The target was a bacterial polymerase nucleotidyl transferase domain-containing protein.

Target sequence: MPDILTIKNIVEPIARLYGVKRLYLFGSYAKGTADEKSDIDLLVEKGKPMSLLKLSGMRQMVEEALNISVDLVTTTGIEEEFQREIEGTEILLYEE

Starting nanobody (VHH) binder, numbered sequentially along the chain like the target: QWQLVESGGGLVQAGGSLRLSCTASGFTSPPAMIGWYRQTAGNEREWVAFIFRNGQTEYADSVKGRFTISRDNAKNTVYLQMNSLKPEDTAVYYCAAFGVPRSTRGEPYDYWGQGTPVTVSS

The two are predicted to dock like this:
């Protein structure tokens, strides 16, 4: 299992490539409760509109680089209850 | 076994240029991404420049316009051309590769070189 620094090191250049504004880690990896079966959960704040094709491409590139399943969620699609659930546990990985 | 070897580091005057090389051996197919990090004493490694399997490149803001990453597939070598060097570019430069093909089960997903020191004097 990669540590947070390793995840950060890998996702930063990818986030730059796709032009995102900010990228956060949340879920079990951010909370320190991840195991070998855990997905890496990423929250994307878009700077410019991104097509679903671009978002899928970004997710696939991160998955390929880490060899771990990745869930990629955007800030514009978050339910209020979900936002509160992750608030305070998310870790900033990248900011443009 | 995958191995990354850096070369080309050294001492250079501010405003000067250096070309770093990273030769990959043991690779059966290209990694998802390969590029450069740098580290100063007491600090975390910071990314510098990367080239992706699809040929696209990206640079950290601090080096954009001054550094150029390129790849020679025939030699399994990635280059970092560093121009207009500044004292703040002084660091140990590490080559790194991520997303190694699945035929290397049990192998690390991240590969790092040993580092090549670069010193830029004022």
């Amino acid at each position: 299992m990669p540590d947070i620094l390793t995840i950060k090191n890998i996702v930063e250049p990818i986030a730059r490539l796709y032009g995102v504004k900010r990228l956060y880690l949340f879920g079990s990896y951010a909370k320190g409760t991840a195991d070998e079966k855990s997905d890496i959960d990423l929250l994307v704040e878009k700077g410019k509109p991104m097509s679903l094709l671009k978002l899928s491409g970004m997710r696939q590139m991160v998955e390929e680089a880490l060899n771990i399943s990745v869930d990629l969620v955007t800030t514009t699609g978050i339910e209020e209850e979900f936002q509160r659930e992750i608030e305070g546990t998310e870790i900033l990985l990248y900011e443009e | 076994q995958w191995q990354l070897v850096e070369s080309g580091g050294g001492l250079v005057q501010a405003g000067g240029s250096l070309r770093l090389s990273c030769t990959a051996s043991g690779f059966t197919s290209p990694p998802a991404m390969i590029g450069w990090y740098r580290q100063t004493a007491g600090n975390e490694r910071e990314w510098v420049a990367f080239i992706f399997r699809n040929g696209q490149t990206e640079y950290a803001d601090s080096v954009k316009g001054r550094f150029t990453i390129s790849r020679d597939n025939a030699k399994n070598t990635v280059y970092l051309q560093m121009n207009s060097l500044k004292p703040e570019d002084t660091a140990v430069y590490y080559c790194a590769a991520f997303g190694v093909p699945r035929s290397t089960r049990g192998e690390p997903y991240d590969y790092w070189g040993q580092g090549t020191p670069v010193t830029v004097s004022s």

Nothing here was measured: every structure and every effect on binding is a computed prediction.

## Variant 1: position 52

The first mutation was phenylalanine 52 to leucine in the binder's CDR2, where the ring had rested on target Pro13, Ile14, Leu17 and Met61. Computed scoring placed the variant below its parent, the starting design, which was retained. Leu52 kept only Met61, suggesting that it was too small to span this hydrophobic patch.

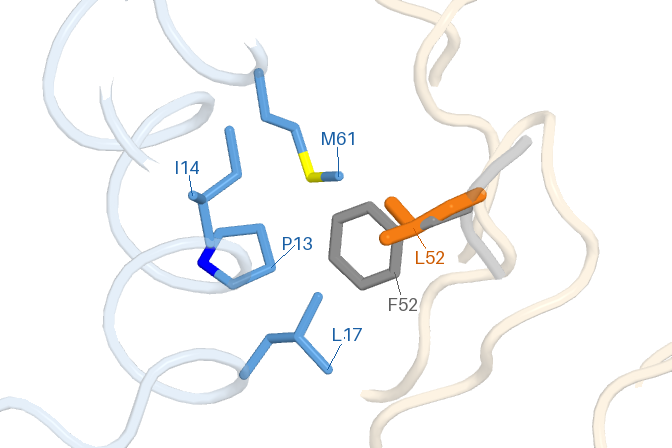
Phenylalanine 52 (gray) to leucine (orange), with target Pro13, Ile14, Leu17 and Met61 in blue. These views use one predicted model apiece and draw its polar contacts as dashes; the description keeps to bonds found in a majority of the models.

## Variant 2: positions 32 and 110

Alanine 32 to valine in CDR1 came with aspartate 110 to glutamate in CDR3. Ala32 had packed against target Glu64 and Ala65, while Asp110 grazed target Thr6. With both mutations, predicted affinity rose, and this variant became the parent.

Val32 traded Ala65 for target Met61, and Glu110 still grazed Thr6. Binder Tyr59 gained a backbone hydrogen bond to target Arg16, while Ala65 met binder Phe98 but lost its Met33 packing and Gly99 hydrogen bond. Valine's extra nonpolar surface may have helped, but neither mutation was tested alone.

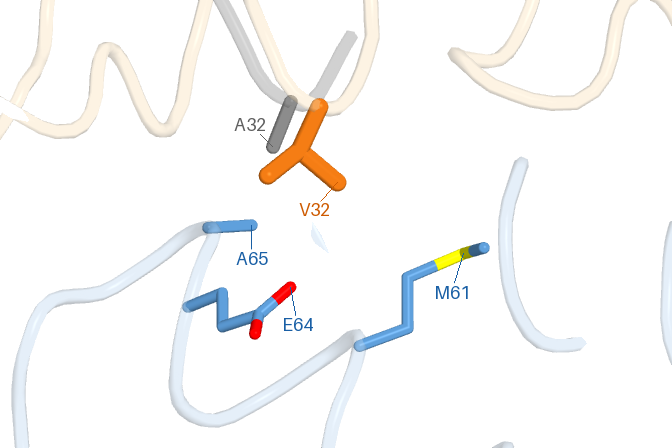
Alanine 32 to valine, with target Met61, Glu64 and Ala65.

## Variant 3: positions 56, 58 and 98

This variant combined glutamine 56 to alanine and glutamate 58 to valine in CDR2 with phenylalanine 98 to serine in CDR3. Both CDR2 residues had touched target Leu17, Glu58 also formed a salt bridge with target Arg16, and Phe98 lay against target Ile10 and Ala65. Swapped into the parent, the mutations severely impaired predicted binding and were dropped. The binder could not be placed reliably, so contacts offered no explanation.

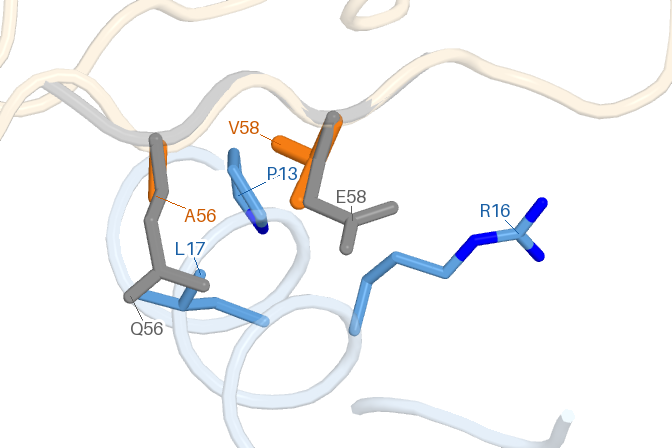
Glutamate 58 to valine and glutamine 56 to alanine, overlaid on the parent's pose, with target Pro13, Arg16 and Leu17.

## Variant 4: positions 58, 101 and 107

Glutamate 58 to valine was joined by proline 101 to leucine and glutamate 107 to arginine, both in CDR3. Glu58 had engaged target Arg16 and Leu17, Pro101 had no lasting contact, and Glu107 brushed target Asn67. The prediction put this variant above the parent, and all three mutations were carried forward.

Val58 gave up the salt bridge but packed against target Pro13 as well as Arg16 and Leu17, while Leu101 and Arg107 added no contacts. Binder Val32 exchanged target Met61 for Ala65, which binder Phe98 released. A better nonpolar fit at 58 was plausible, though not isolated here.

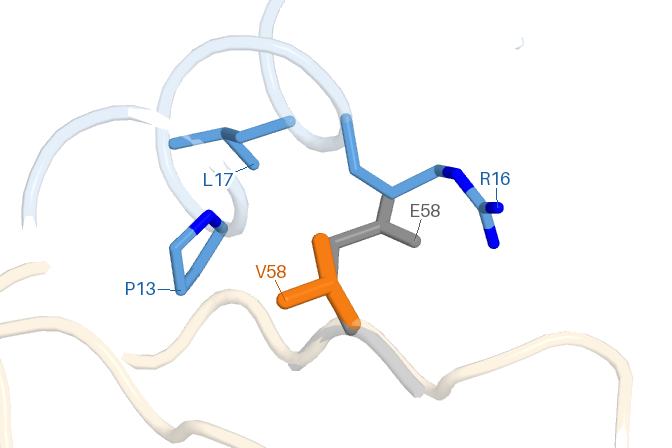
Glutamate 58 to valine, with target Pro13, Arg16 and Leu17.

## Variant 5: position 58

Valine 58 to glutamate reverted only the residue lying against target Pro13, Arg16 and Leu17. With this mutation, modelled affinity fell sharply, so valine stayed. Glu58 recovered the Arg16 salt bridge but lost Pro13. Close nonpolar packing seemed to be worth more here than a charge pair, which must pay the cost of shedding water.

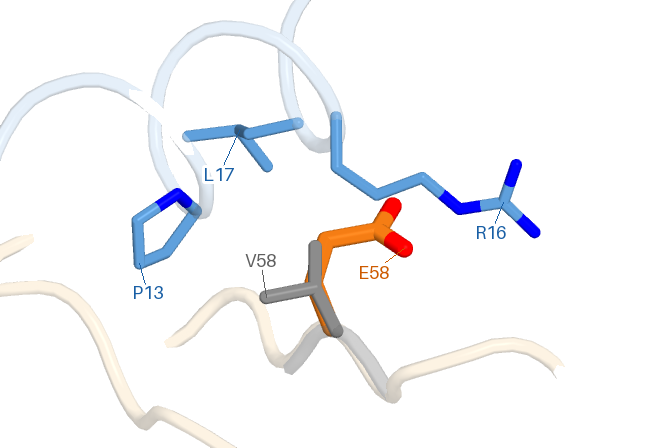
Valine 58 to glutamate, with target Pro13, Arg16 and Leu17.

## Variant 6: position 99

Glycine 99 to tryptophan altered a CDR3 residue that had only skimmed target Glu64 and Ala65. Introduced into the parent, it greatly weakened predicted binding and was discarded. Trp99 merely brushed Glu64. The large ring found no useful packing and may have disturbed a loop shape that depended on glycine's flexibility.

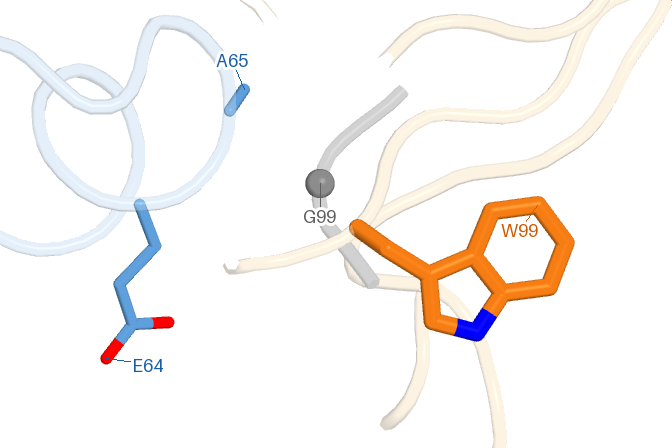
Glycine 99 to tryptophan, with target Glu64 and Ala65.

## Variant 7: positions 52, 59 and 98

The mutations were phenylalanine 52 to aspartate, tyrosine 59 to histidine (also in CDR2) and phenylalanine 98 to methionine. Phe52 had covered the target's hydrophobic patch, Tyr59's backbone bonded to target Arg16, and Phe98 touched target Ile10. Computed scoring left the variant far below the parent, which was kept.

Asp52 only grazed target Leu17 and Met61, His59 lost the hydrogen bond, and Met98 held Ile10. Binder Met33 and Val58 also lost target Ile10 and Pro13, respectively. A charge on the hydrophobic patch was a likely cause, although the other mutations may have contributed.

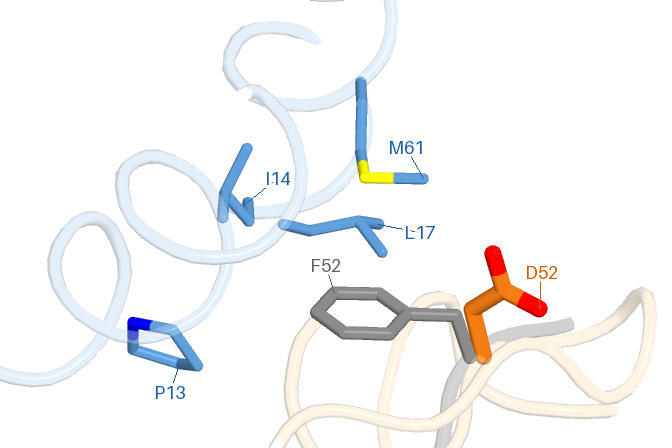
Phenylalanine 52 to aspartate, with target Pro13, Ile14, Leu17 and Met61.

## Variant 8: position 99

Glycine 99 to asparagine put a modest polar side chain where the binder had lightly touched target Glu64 and Ala65. With it, predicted affinity dropped steeply, and glycine stayed. Asn99 did pack against Ala65, so contacts did not explain the loss. As with tryptophan, the loop may have needed glycine's small size or backbone freedom.

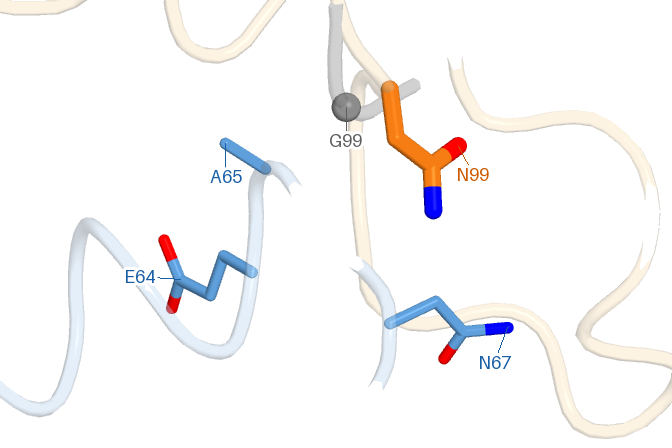
Glycine 99 to asparagine, with target Glu64, Ala65 and Asn67.

## Variant 9: position 104

Threonine 104 to arginine changed a CDR3 residue with no persistent target contact. Placed in the parent, it left predicted binding about the same and was not adopted. Arg104 found no regular partner either, and probably faced solvent.

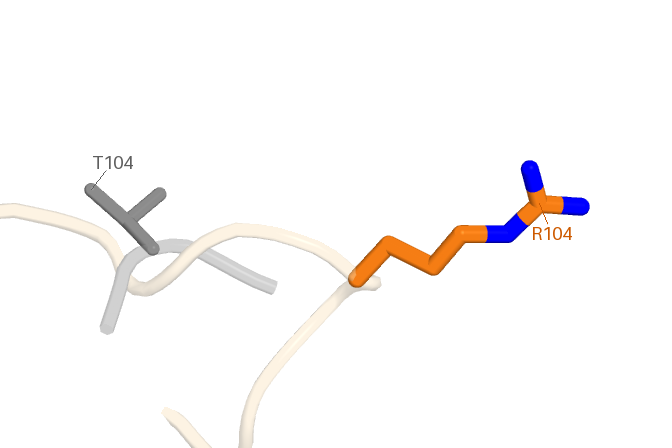
Threonine 104 to arginine, with the parent overlaid on the new pose and no target residue near enough to draw.

## Variant 10: position 98

Phenylalanine 98 to tyrosine added a hydroxyl to the ring resting on target Ile10. The calculation placed the variant roughly level with the parent, which remained. Tyr98 kept the Ile10 contact, and its hydroxyl apparently contributed little.

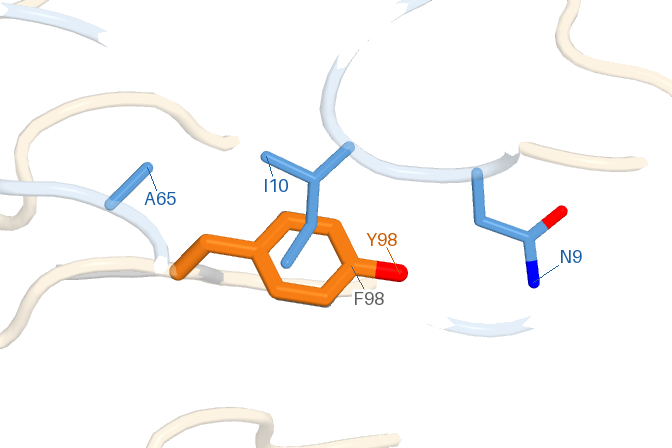
Phenylalanine 98 to tyrosine, with target Asn9, Ile10 and Ala65.

## Variant 11: position 98

Phenylalanine 98 to leucine replaced the ring on target Ile10 with a smaller aliphatic group. Predicted affinity stayed about where it was, and the parent was kept. Leu98 still touched Ile10, suggesting that an aromatic ring was unnecessary. Binder Glu110 gained a hydrogen bond to target Asn9 and Val32 regained target Met61, while binder Trp47 lost target Pro13.

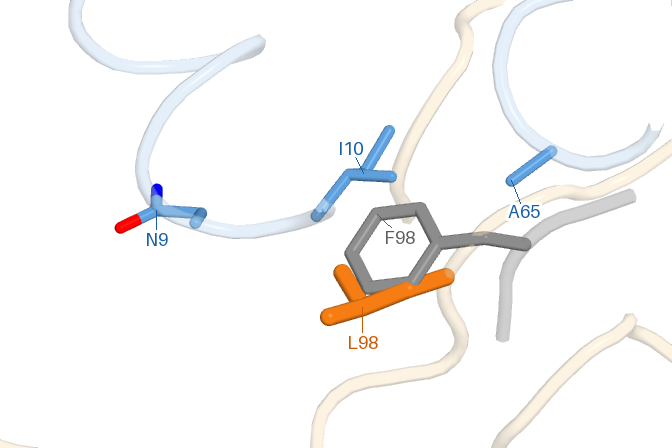
Phenylalanine 98 to leucine, with target Asn9, Ile10 and Ala65.

## Variant 12: position 109

Tyrosine 109 to leucine changed a CDR3 residue in only glancing contact with target Ala65. Swapped into the parent, it badly impaired modelled binding and was dropped. No dependable binding arrangement emerged. That faint contact could hardly explain the loss, so the tyrosine may have been supporting the loop's shape.

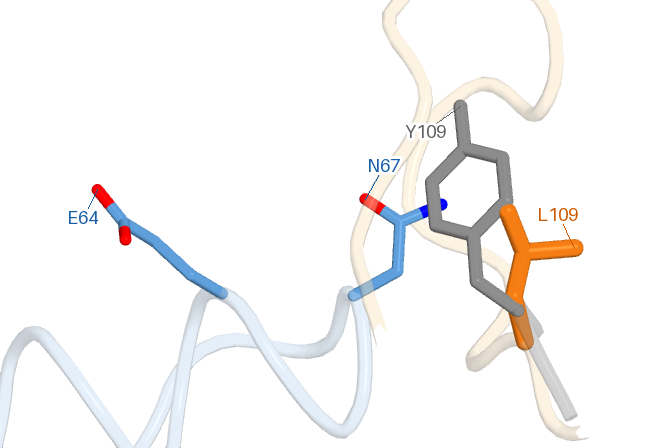
Tyrosine 109 to leucine, overlaid on the parent's pose, with target Glu64 and Asn67.

## Variant 13: positions 58, 59 and 99

Valine 58 to isoleucine, tyrosine 59 to valine and glycine 99 to glutamate came together. Val58 and Tyr59 had engaged the target helix around Arg16, and Gly99 skimmed target Glu64 and Ala65. Computed scoring put the variant far below the parent, which stood. Its position on the target was uncertain. Losing Gly99 may have been enough, as in variants 6 and 8, so the other mutations could not be judged.

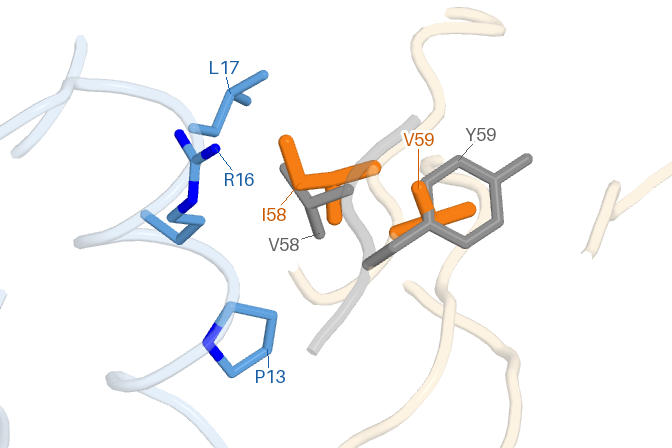
Valine 58 to isoleucine and tyrosine 59 to valine, with target Pro13, Arg16 and Leu17.

## Variant 14: positions 50 and 52

Phenylalanine 50 to lysine and phenylalanine 52 to valine replaced two CDR2 rings. Both had rested on target Pro13, with Phe52 extending to Ile14, Leu17 and Met61. With the pair, expected affinity fell greatly, and neither was kept. No trustworthy complex was predicted. Adding a charge and shrinking a side chain probably spoiled the nonpolar cover, though their effects could not be separated.

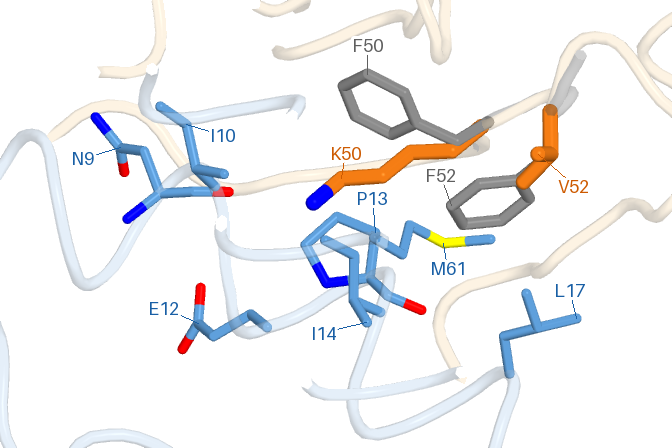
Phenylalanine 52 to valine and phenylalanine 50 to lysine, overlaid on the parent's pose, with target residues including Pro13, Ile14, Leu17 and Met61.

## Variant 15: positions 58, 99 and 107

This variant carried valine 58 to threonine, glycine 99 to glutamine and arginine 107 to lysine. Val58 had packed against target Pro13, Arg16 and Leu17, Gly99 grazed target Glu64 and Ala65, and Arg107 brushed target Asn67. Introduced into the parent, the mutations strongly impaired predicted binding and were discarded.

The binder shifted, bringing its Val100 and Gly106 onto Asn67. Thr58 hydrogen-bonded to Pro13's backbone but lost Arg16, Gln99 had no stable partner, and Lys107 grazed target Leu66. Replacing glycine was again a plausible, unisolated cause.

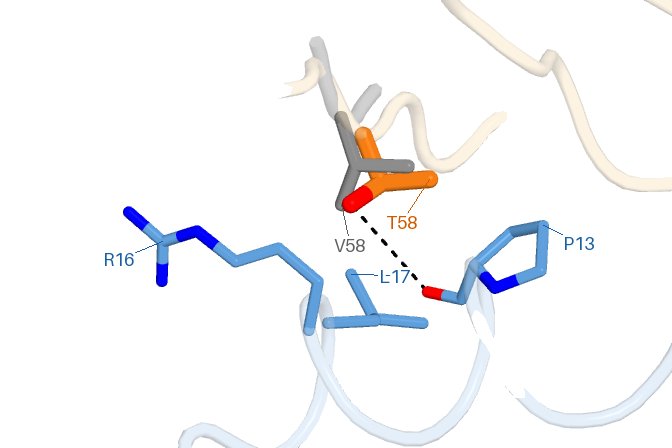
Valine 58 to threonine, with target Pro13, Arg16 and Leu17.

## Variant 16: positions 98 and 110

Phenylalanine 98 to aspartate and glutamate 110 to arginine changed residues lying against target Ile10 and Thr6, respectively. The prediction placed the variant below the parent, which was retained. Asp98 touched target Ile10 and Ala65, and Arg110 moved from Thr6 to Ile10. Burying aspartate against nonpolar residues may have been costly, but so may the charge reversal at 110.

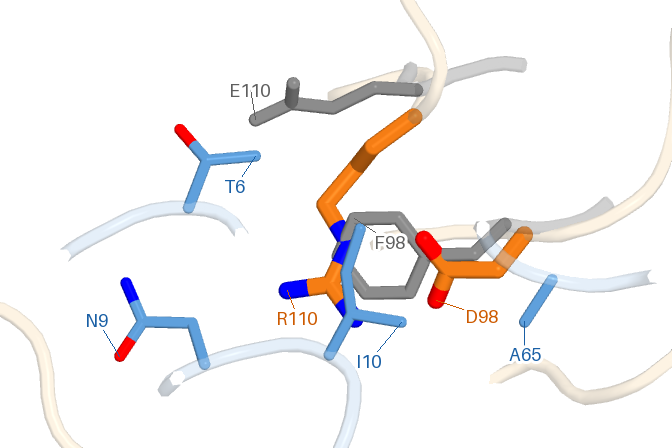
Phenylalanine 98 to aspartate and glutamate 110 to arginine, with target Thr6, Asn9, Ile10 and Ala65.

## Variant 17: positions 58, 107 and 109

Valine 58 to methionine accompanied arginine 107 to threonine and tyrosine 109 to serine. Val58 had sat against target Pro13, Arg16 and Leu17, while Arg107 and Tyr109 brushed target Asn67 and Ala65, respectively. With these mutations, predicted affinity fell steeply, and the parent stayed.

Met58 lost Pro13, and Thr107 and Ser109 made only light contacts, although binder Gly106 gained a backbone hydrogen bond to Asn67. Losing either the Pro13 packing or the tyrosine could have been responsible, echoing variants 5 and 12.

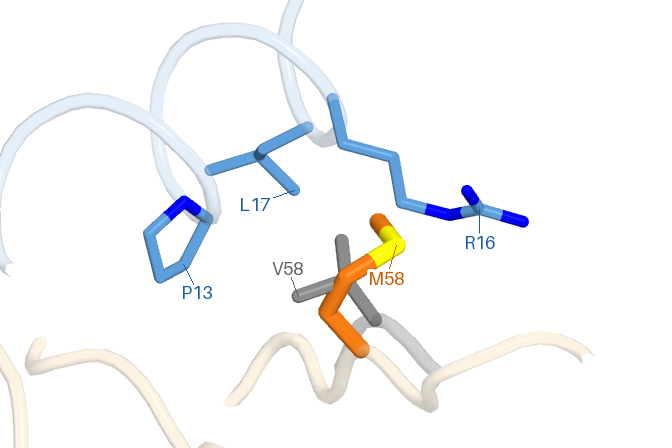
Valine 58 to methionine, with target Pro13, Arg16 and Leu17.

## Variant 18: position 98

Phenylalanine 98 to serine replaced the ring on target Ile10 with a small polar group. Swapped into the parent, it boosted predicted binding and was kept.

Ser98 still touched Ile10. Binder Tyr109 now packed against target Met1 and hydrogen-bonded to its backbone, and binder Glu110 bonded to target Asn9. The smaller residue perhaps let CDR3 settle closer. Leucine had produced the Asn9 bond without a gain, making Tyr109 the likelier explanation. Variant 3 had also contained Ser98 and Val58, so its result may have reflected losing Gln56 or lacking Leu101 and Arg107.

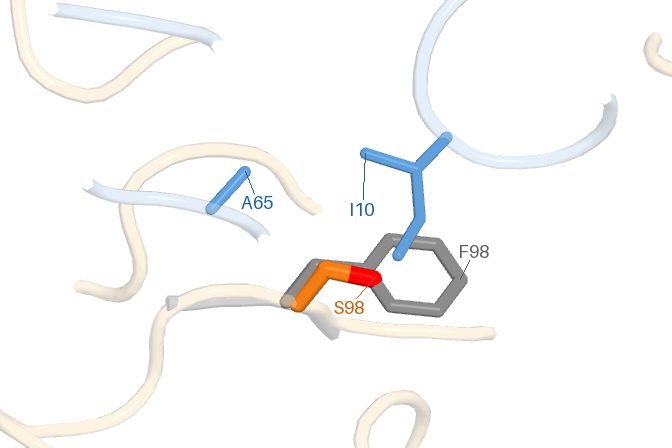
Phenylalanine 98 to serine, with target Ile10 and Ala65.

## The resulting design

Variant 18 was the best overall, with a confidently modelled interface and far better predicted binding than the start. Its new residues were Val32, Val58, Ser98, Leu101, Arg107 and Glu110.

Final sequence: QWQLVESGGGLVQAGGSLRLSCTASGFTSPPVMIGWYRQTAGNEREWVAFIFRNGQTVYADSVKGRFTISRDNAKNTVYLQMNSLKPEDTAVYYCAASGVLRSTRGRPYEYWGQGTPVTVSS

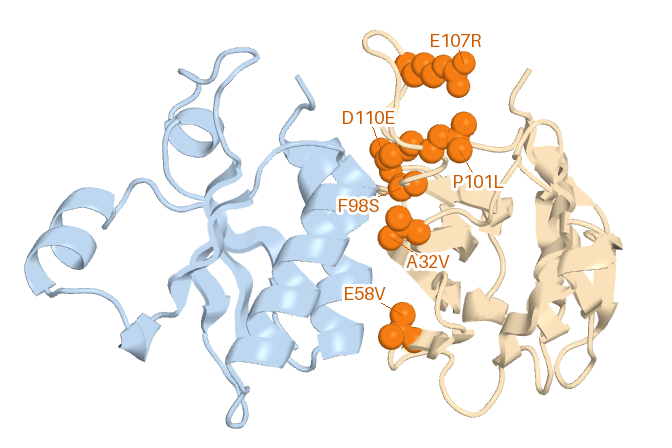
The final complex, with the target pale blue, the binder pale orange and side chains that differ from the start as orange spheres.

## What the predictions favored

The predictions favored nonpolar cover over the target's helical patch of Ile10, Pro13, Ile14, Leu17 and Met61. On the binder, that meant an aromatic ring at 52 and a compact valine at 58, supported by Met33, Trp47 and Phe50. Polar contacts surrounded this core: binder Arg53 and Asp61 formed salt bridges with target Glu64 and Arg16, and binder Tyr37 and Glu110 hydrogen-bonded to target Asn9, though none was tested alone.

In CDR3, the predictions favored a small serine at 98, glycine at 99, whose backbone bonded to target Ala65 in the final design, and tyrosine at 109, reaching the target's N-terminus, Leu66 and Ile68. They argued against shrinking Phe52, replacing Gly99 or Tyr109, and putting charge on the hydrophobic patch, even where it offered a salt bridge.